# Mutating a minibinder against a CENP-V/GFA domain-containing protein

The target is a bacterial CENP-V/GFA domain-containing protein.

Target sequence: MPQKYIGSCHCGAVAFETELDTASCITCNCSMCGRAGTVLSFVPENAFHLQKGADELTDYLFHKEHIHHVFCQTCGIKPFAYAKGENGETTYAVNLRCLENLDIDSLTPQKVDGKSY

Starting binder sequence: GNSPLAYTLEIQALRLDFLALQMEEEAELVKDDPNVTEEEFEEYMEEVEETIRKMRELIRELRAAAAAAG

Nothing here is measured in a lab: every structure and every outcome is a computational prediction.

## Variant 1: Asp17Glu

Asp17, in the binder's first helix, rests against target Gly85 and hydrogen-bonds to the backbone of target Glu86. Is Asp17Glu predicted to make the binder stickier?

Prediction: No, about equally sticky. Glutamate keeps both contacts, though its charge sits near the like charge of target Glu86, and binder Arg56 stops touching that residue. The extra length seems to offer nothing. The starting design remains the current lead.

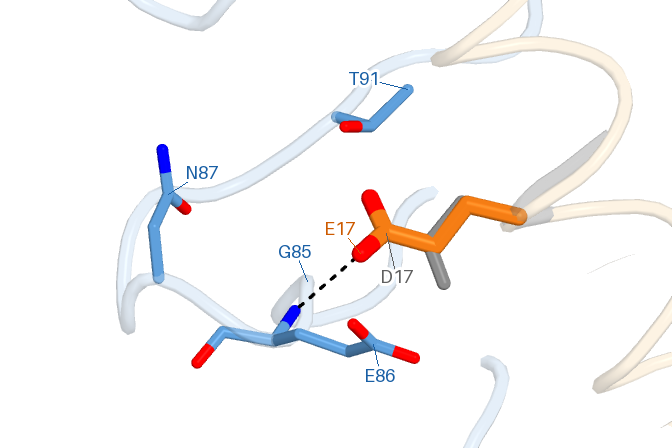
Asp17Glu, with the old side chain in gray, the new one in orange and target Gly85, Glu86, Asn87 and Thr91 in blue. Only one of the repeated predictions is pictured each time, with dashes for its possible hydrogen bonds; some don't hold up in repeat predictions, and the text doesn't count them.

## Variant 2: Arg15Met

Binder Arg15, in the first helix, lies against target Ile26 and Phe42 and hydrogen-bonds to target Gln110. What is the expected binding outcome of Arg15Met?

Prediction: Probably unchanged binding. Methionine keeps only the Phe42 contact, which suggests that arginine's charge and hydrogen bond contribute little. The mutation is not kept.

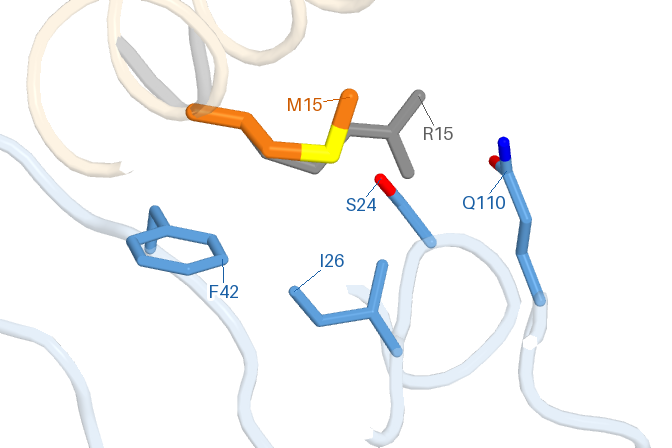
Arg15Met beside target Ser24, Ile26, Phe42 and Gln110.

## Variant 3: Arg15Tyr, Gln22Met, Glu25Ile, Arg63Glu

In the binder's first helix, Arg15 meets target Ile26, Phe42 and Gln110, and Gln22 touches target Ile67. Binder Glu25 contacts target Phe62, Ile67 and His69, hydrogen-bonding to the histidine. In the second helix, Arg63 touches target Asn87. Are these mutations together harmful or helpful to the modelled complex?

Prediction: Very harmful. The binder cannot be placed reliably on the target, so no contacts are available to explain the drop or single out a mutation. All four are discarded.

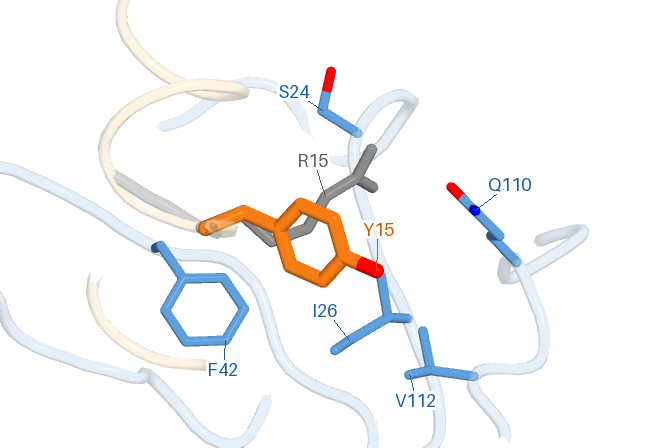
Arg15Tyr with target Ser24, Ile26, Phe42, Gln110 and Val112.

## Variant 4: Leu19Asp

Leu19, in the binder's first helix, nestles against target Ile26 and Val112. Is the Leu19Asp variant expected to bind less well than the current lead?

Prediction: Yes, less well. Aspartate only grazes target Ile26, and binder Arg15 loses its hydrogen bond to target Gln110. A short, charged side chain is probably a poor partner for this greasy patch. Leu19 stays.

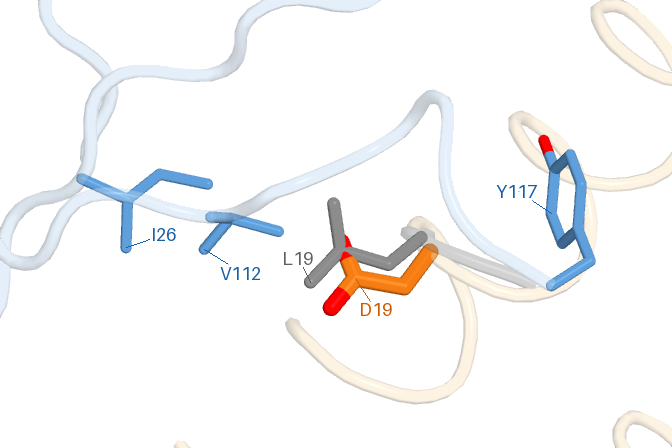
Leu19Asp near target Ile26, Val112 and Tyr117.

## Variant 5: Glu49Tyr

Glu49, in the binder's second helix, makes no lasting contact with the target. Is there any predicted binding penalty from Glu49Tyr?

Prediction: None; it's a bonus. The tyrosine only brushes target Lys64, but binder Glu24 now leans on that lysine and binder Asp32 hydrogen-bonds to target His63. The benefit may be indirect, with the ring helping other side chains settle against this target loop. This variant becomes the current lead.

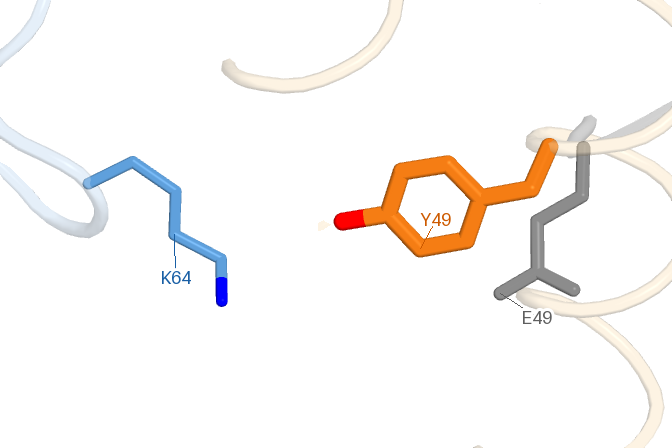
Glu49Tyr beside target Lys64.

## Variant 6: Arg15Gln

In the current lead, binder Arg15 touches target Ile26 and Phe42. Does Arg15Gln make the modelled binder stickier?

Prediction: No, about equally sticky. Like methionine, glutamine gives up Ile26 and stays against Phe42, again suggesting that no positive charge is needed here. The lead is unchanged.

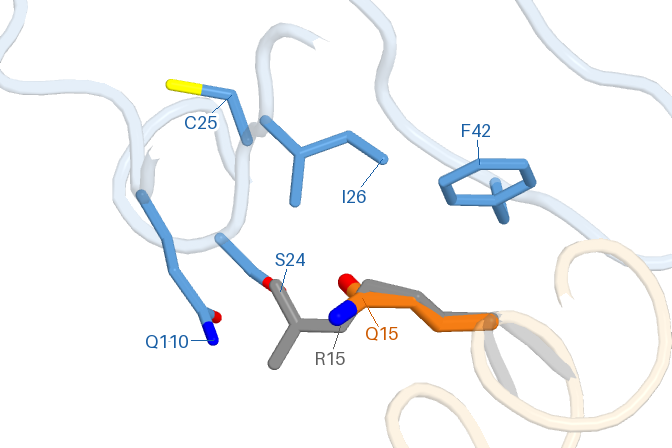
Arg15Gln among target Ser24, Cys25, Ile26, Phe42 and Gln110.

## Variant 7: Pro4Met, Arg15Gln, Gln22Met, Glu28Ser

All four sites lie in the binder's first helix. Pro4 touches target Met1, Arg15 touches target Ile26 and Phe42, and Gln22 touches target Ile67. Binder Glu28 contacts target His63 and forms a salt bridge with target Lys64. What binding outcome is expected from the set?

Prediction: Probably improved binding. Binder Met4 covers target Met1 and Pro2, and binder Met22 spans target Cys28 and Ile67. Gln15 keeps only target Phe42, and Ser28 only target His63. Binder Glu24 takes over the Lys64 salt bridge and trades a hydrogen bond to target His66 for one to His63.

Added nonpolar contact and the rearranged polar bonds are both plausible causes. Only Arg15Gln has been tried alone, without effect, so the credit cannot be assigned. All four join Tyr49 in the current lead.

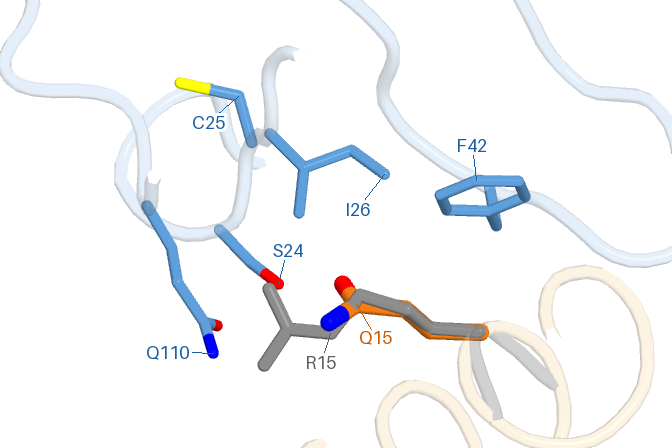
The Arg15Gln mutation of this set, with target Ser24, Cys25, Ile26, Phe42 and Gln110.

## Variant 8: Ile11His, Glu25Ile, Glu26Arg, Arg63Thr

In the binder's first helix, Ile11 skims target Ser24, Phe42 and Pro44. Binder Glu25 touches target Phe62, His63 and Ile67 and hydrogen-bonds to His69. Binder Glu26 touches target Cys30 and Lys115 and hydrogen-bonds to Ser31's backbone and side chain. Binder Arg63 meets target Asn87. Is the combination predicted to harm or help the complex?

Prediction: It does severe harm. Binder His11 gains hydrogen bonds to the backbone of target Ser24 and Phe42, but Ile25 loses the bond to target His69. Binder Arg26 leaves target Ser31 for the backbone of Gly114 and Lys115, and binder Thr63 loses touch with the target. Losing the two glutamates' hydrogen bonds plausibly outweighs the gains. None is kept.

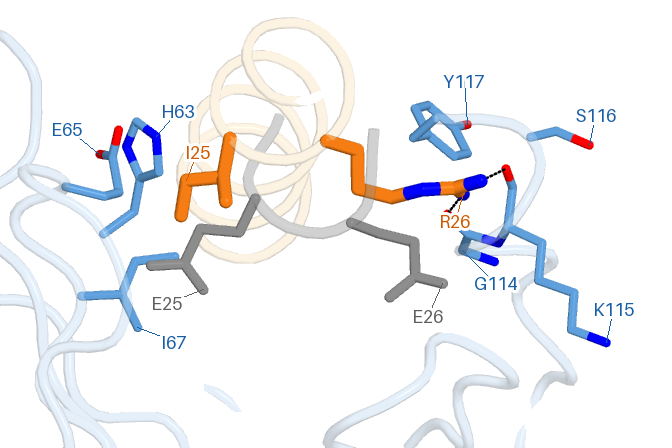
Glu26Arg and Glu25Ile with target residues including His63, Glu65, Ile67, Gly114 and Lys115.

## Variant 9: Glu24Val

Glu24, in the binder's first helix, hydrogen-bonds to target His63 and forms a salt bridge with target Lys64. Is the Glu24Val variant predicted to bind less well than the current lead?

Prediction: Yes, less well. Valine makes no consistent contact with the target. Short and nonpolar, it can replace neither interaction, which probably explains the loss. Glu24 stays.

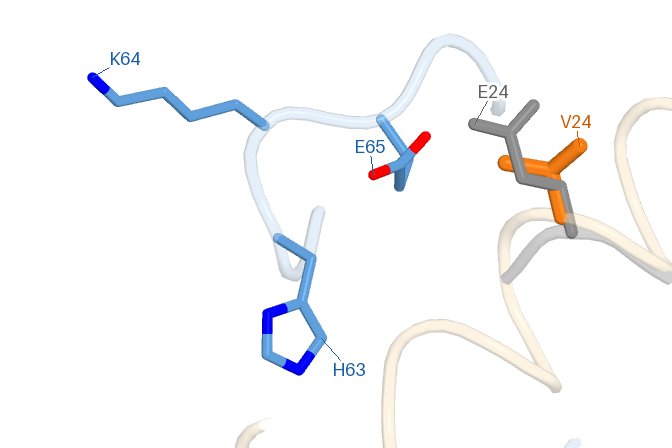
Glu24Val beside target His63, Lys64 and Glu65.

## Variant 10: Leu14Met, Met22Glu, Glu25Ala, Tyr44Phe

In the binder's first helix, Leu14 touches target Val43 and Pro44, Met22 touches target Cys28 and Ile67, and Glu25 meets target Phe62, His63, Ile67 and His69. In the second helix, Tyr44 rests on target Tyr117. Is any binding penalty expected from these mutations?

Prediction: Yes, a large one. Binder Met14 adds target Thr91 and Phe44 keeps target Tyr117, but Glu22 loses target Cys28, and Ala25 reaches neither target Ile67 nor His69. The missing His69 hydrogen bond and a new charge beside nonpolar Ile67 could both contribute. The lead stands.

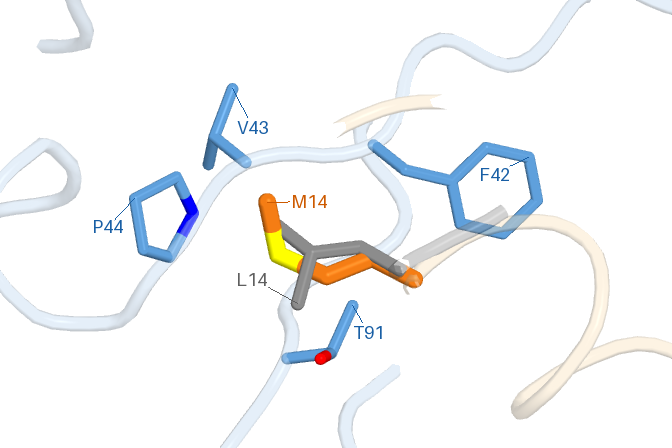
Leu14Met with target Phe42, Val43, Pro44 and Thr91.

## Variant 11: Tyr7Phe, Leu21Glu, Glu25Ala, Tyr49Glu

In the binder's first helix, Tyr7 touches target Pro2, Leu21 lies against target His66 and Ile67, and Glu25 hydrogen-bonds to target His69. Binder Tyr49 grazes target His63 and Lys64. Do these mutations make the modelled binder stickier?

Prediction: No, far less sticky. Binder Phe7 keeps target Pro2, but Glu21 retains only target Ile67, Ala25 retains only target Phe62, and Glu49 has no stable contact. Binder Glu24 also lets go of target His63. A looser hold on the target from Phe62 to His69 is the likely cause. The set is discarded.

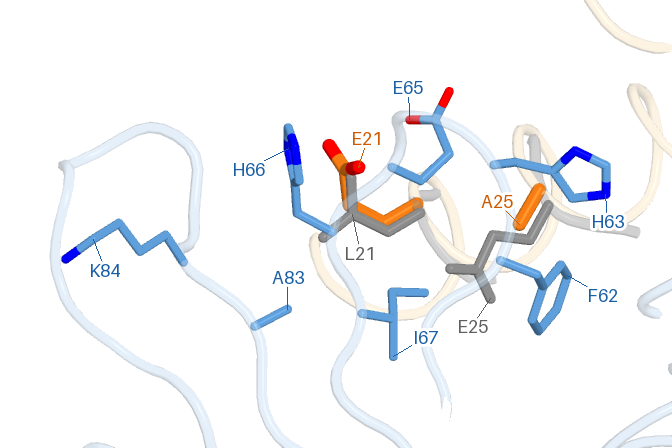
Glu25Ala and Leu21Glu with target residues including Phe62, His63, His66 and Ile67.

## Variant 12: Gln15Ala

Binder Gln15 sits against target Phe42. What is the expected binding outcome of Gln15Ala?

Prediction: Probably unchanged binding. Even alanine reaches Phe42, so the base of the side chain may be enough. Binder Tyr49 gains a hydrogen bond to target Lys64 without evident benefit. Gln15 stays.

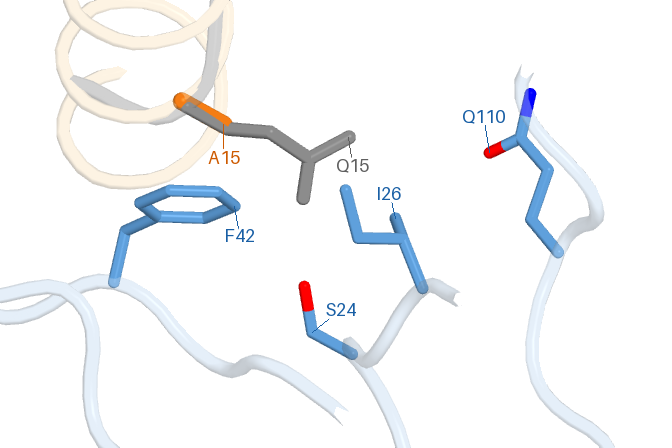
Gln15Ala near target Ser24, Ile26, Phe42 and Gln110.

## Variant 13: Tyr44Phe

Binder Tyr44 lies against target Tyr117. Is Tyr44Phe alone harmful or helpful to the predicted complex?

Prediction: Neither; roughly neutral. Phenylalanine preserves the contact, so the hydroxyl appears dispensable, and this mutation is unlikely to explain the drop in variant 10. The lead keeps Tyr44.

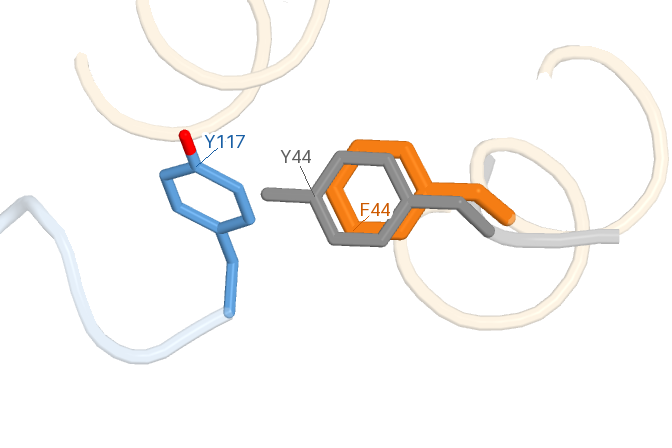
Tyr44Phe beside target Tyr117.

## Variant 14: Leu9Ala, Leu14Met, Glu25Ala, Tyr44Phe

Leu9, in the binder's first helix, has no regular target contact. Binder Leu14 touches target Val43 and Pro44, Glu25 bonds to target His69, and Tyr44 touches target Tyr117. Is this variant expected to bind less well than the current lead?

Prediction: Yes, far less well. Binder Ala9 stays clear of the target, Met14 again adds target Thr91, and Phe44 keeps its contact. Binder Ala25 loses target Ile67 and His69. Every variant that replaces Glu25 so far fares much worse, making its loss the leading suspect, although it has not been mutated alone. Nothing is carried forward.

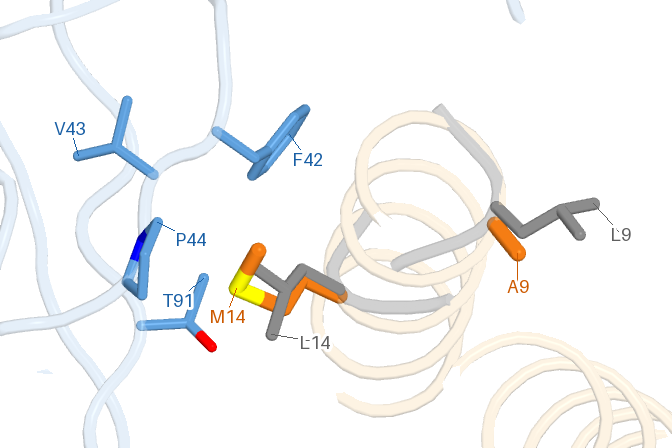
Leu14Met and Leu9Ala with target Phe42, Val43, Pro44 and Thr91.

## Variant 15: Gln15Arg

Binder Gln15 touches only target Phe42. Is there any predicted binding penalty from Gln15Arg, which restores the starting residue?

Prediction: None, and no bonus either. Arginine regains target Ile26 and the hydrogen bond to target Gln110, while binder Leu19 slips off Ile26. This suggests that the gain in variant 7 comes from among its other mutations. Gln15 stays.

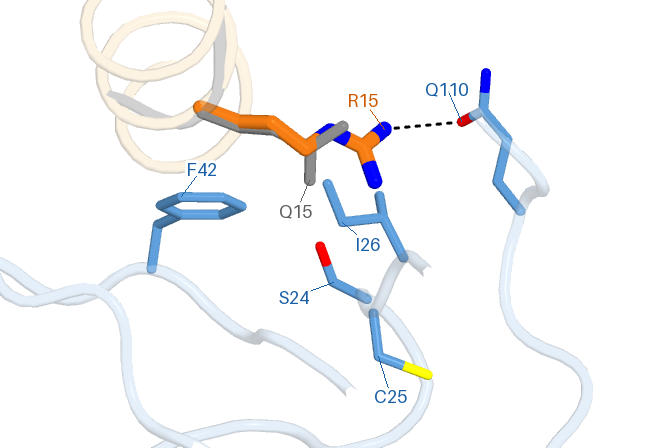
Gln15Arg among target Ser24, Cys25, Ile26, Phe42 and Gln110.

## Variant 16: Arg63Ile

Arg63, late in the binder's second helix, touches target Asn87. Is Arg63Ile predicted to make the binder stickier?

Prediction: No, about equally sticky. Isoleucine loses the contact at no apparent cost, so this touch on a target loop probably matters little. The lead is unchanged.

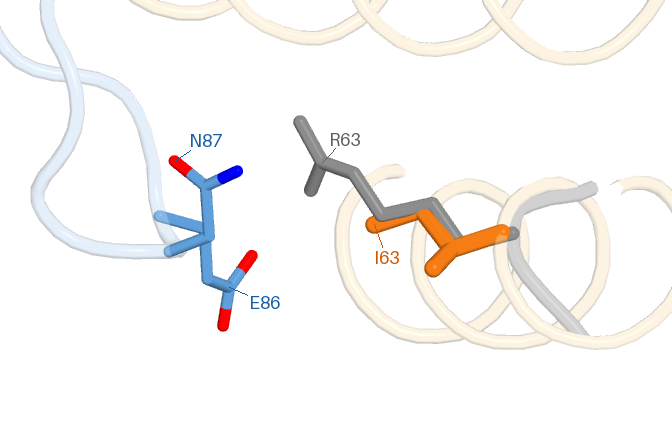
Arg63Ile near target Glu86 and Asn87.

## What the target wants from a binder

The best design is variant 7, which carries Pro4Met, Arg15Gln, Gln22Met, Glu28Ser and Glu49Tyr. Its interface is modelled with confidence, and it is predicted to bind far better than the starting design.

Final binder sequence: GNSMLAYTLEIQALQLDFLALMMEEEASLVKDDPNVTEEEFEEYMEEVYETIRKMRELIRELRAAAAAAG

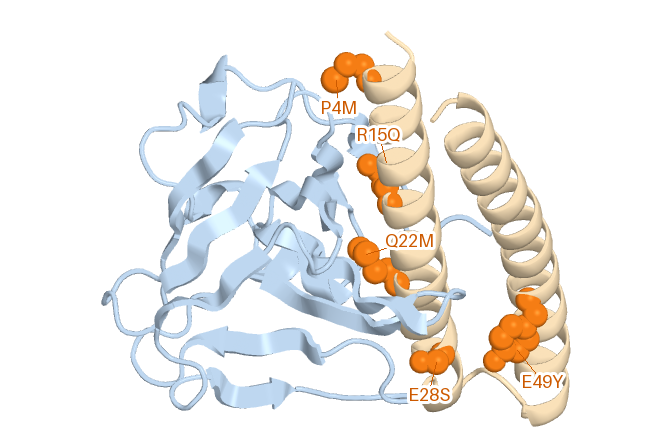
The final complex, with the target in pale blue, the binder in pale orange and side chains that differ from the start as orange spheres.

The predictions favor glutamates at binder positions 24 to 26, in the first helix. Glu24 pairs with target His63 and Lys64, Glu25 with target His69, and Glu26 with target Ser31. A single mutation supports Glu24, whereas the case for the other two rests on combined changes.

They also favor nonpolar side chains along that helix, most clearly Leu19 against target Ile26 and Val112. Binder Leu21 and Met22 share target Ile67, and binder Leu14 covers target Val43 and Pro44. Binder Phe18 sits among target residues including Phe42, Ile67, Tyr82 and Ala93, and looks central but is untested. Tyrosine is favored over glutamate at binder position 49, while Met4, Met22 and Ser28 are supported as a group.

Binder position 15 tolerates arginine, methionine, glutamine or alanine. Position 17 accepts either acid, 44 accepts phenylalanine and 63 accepts isoleucine. The predictions argue against aspartate at 19, valine at 24, and combinations that put alanine or isoleucine at 25. With less certainty, they also discourage acids at 21 or 22 and a charge reversal at 26.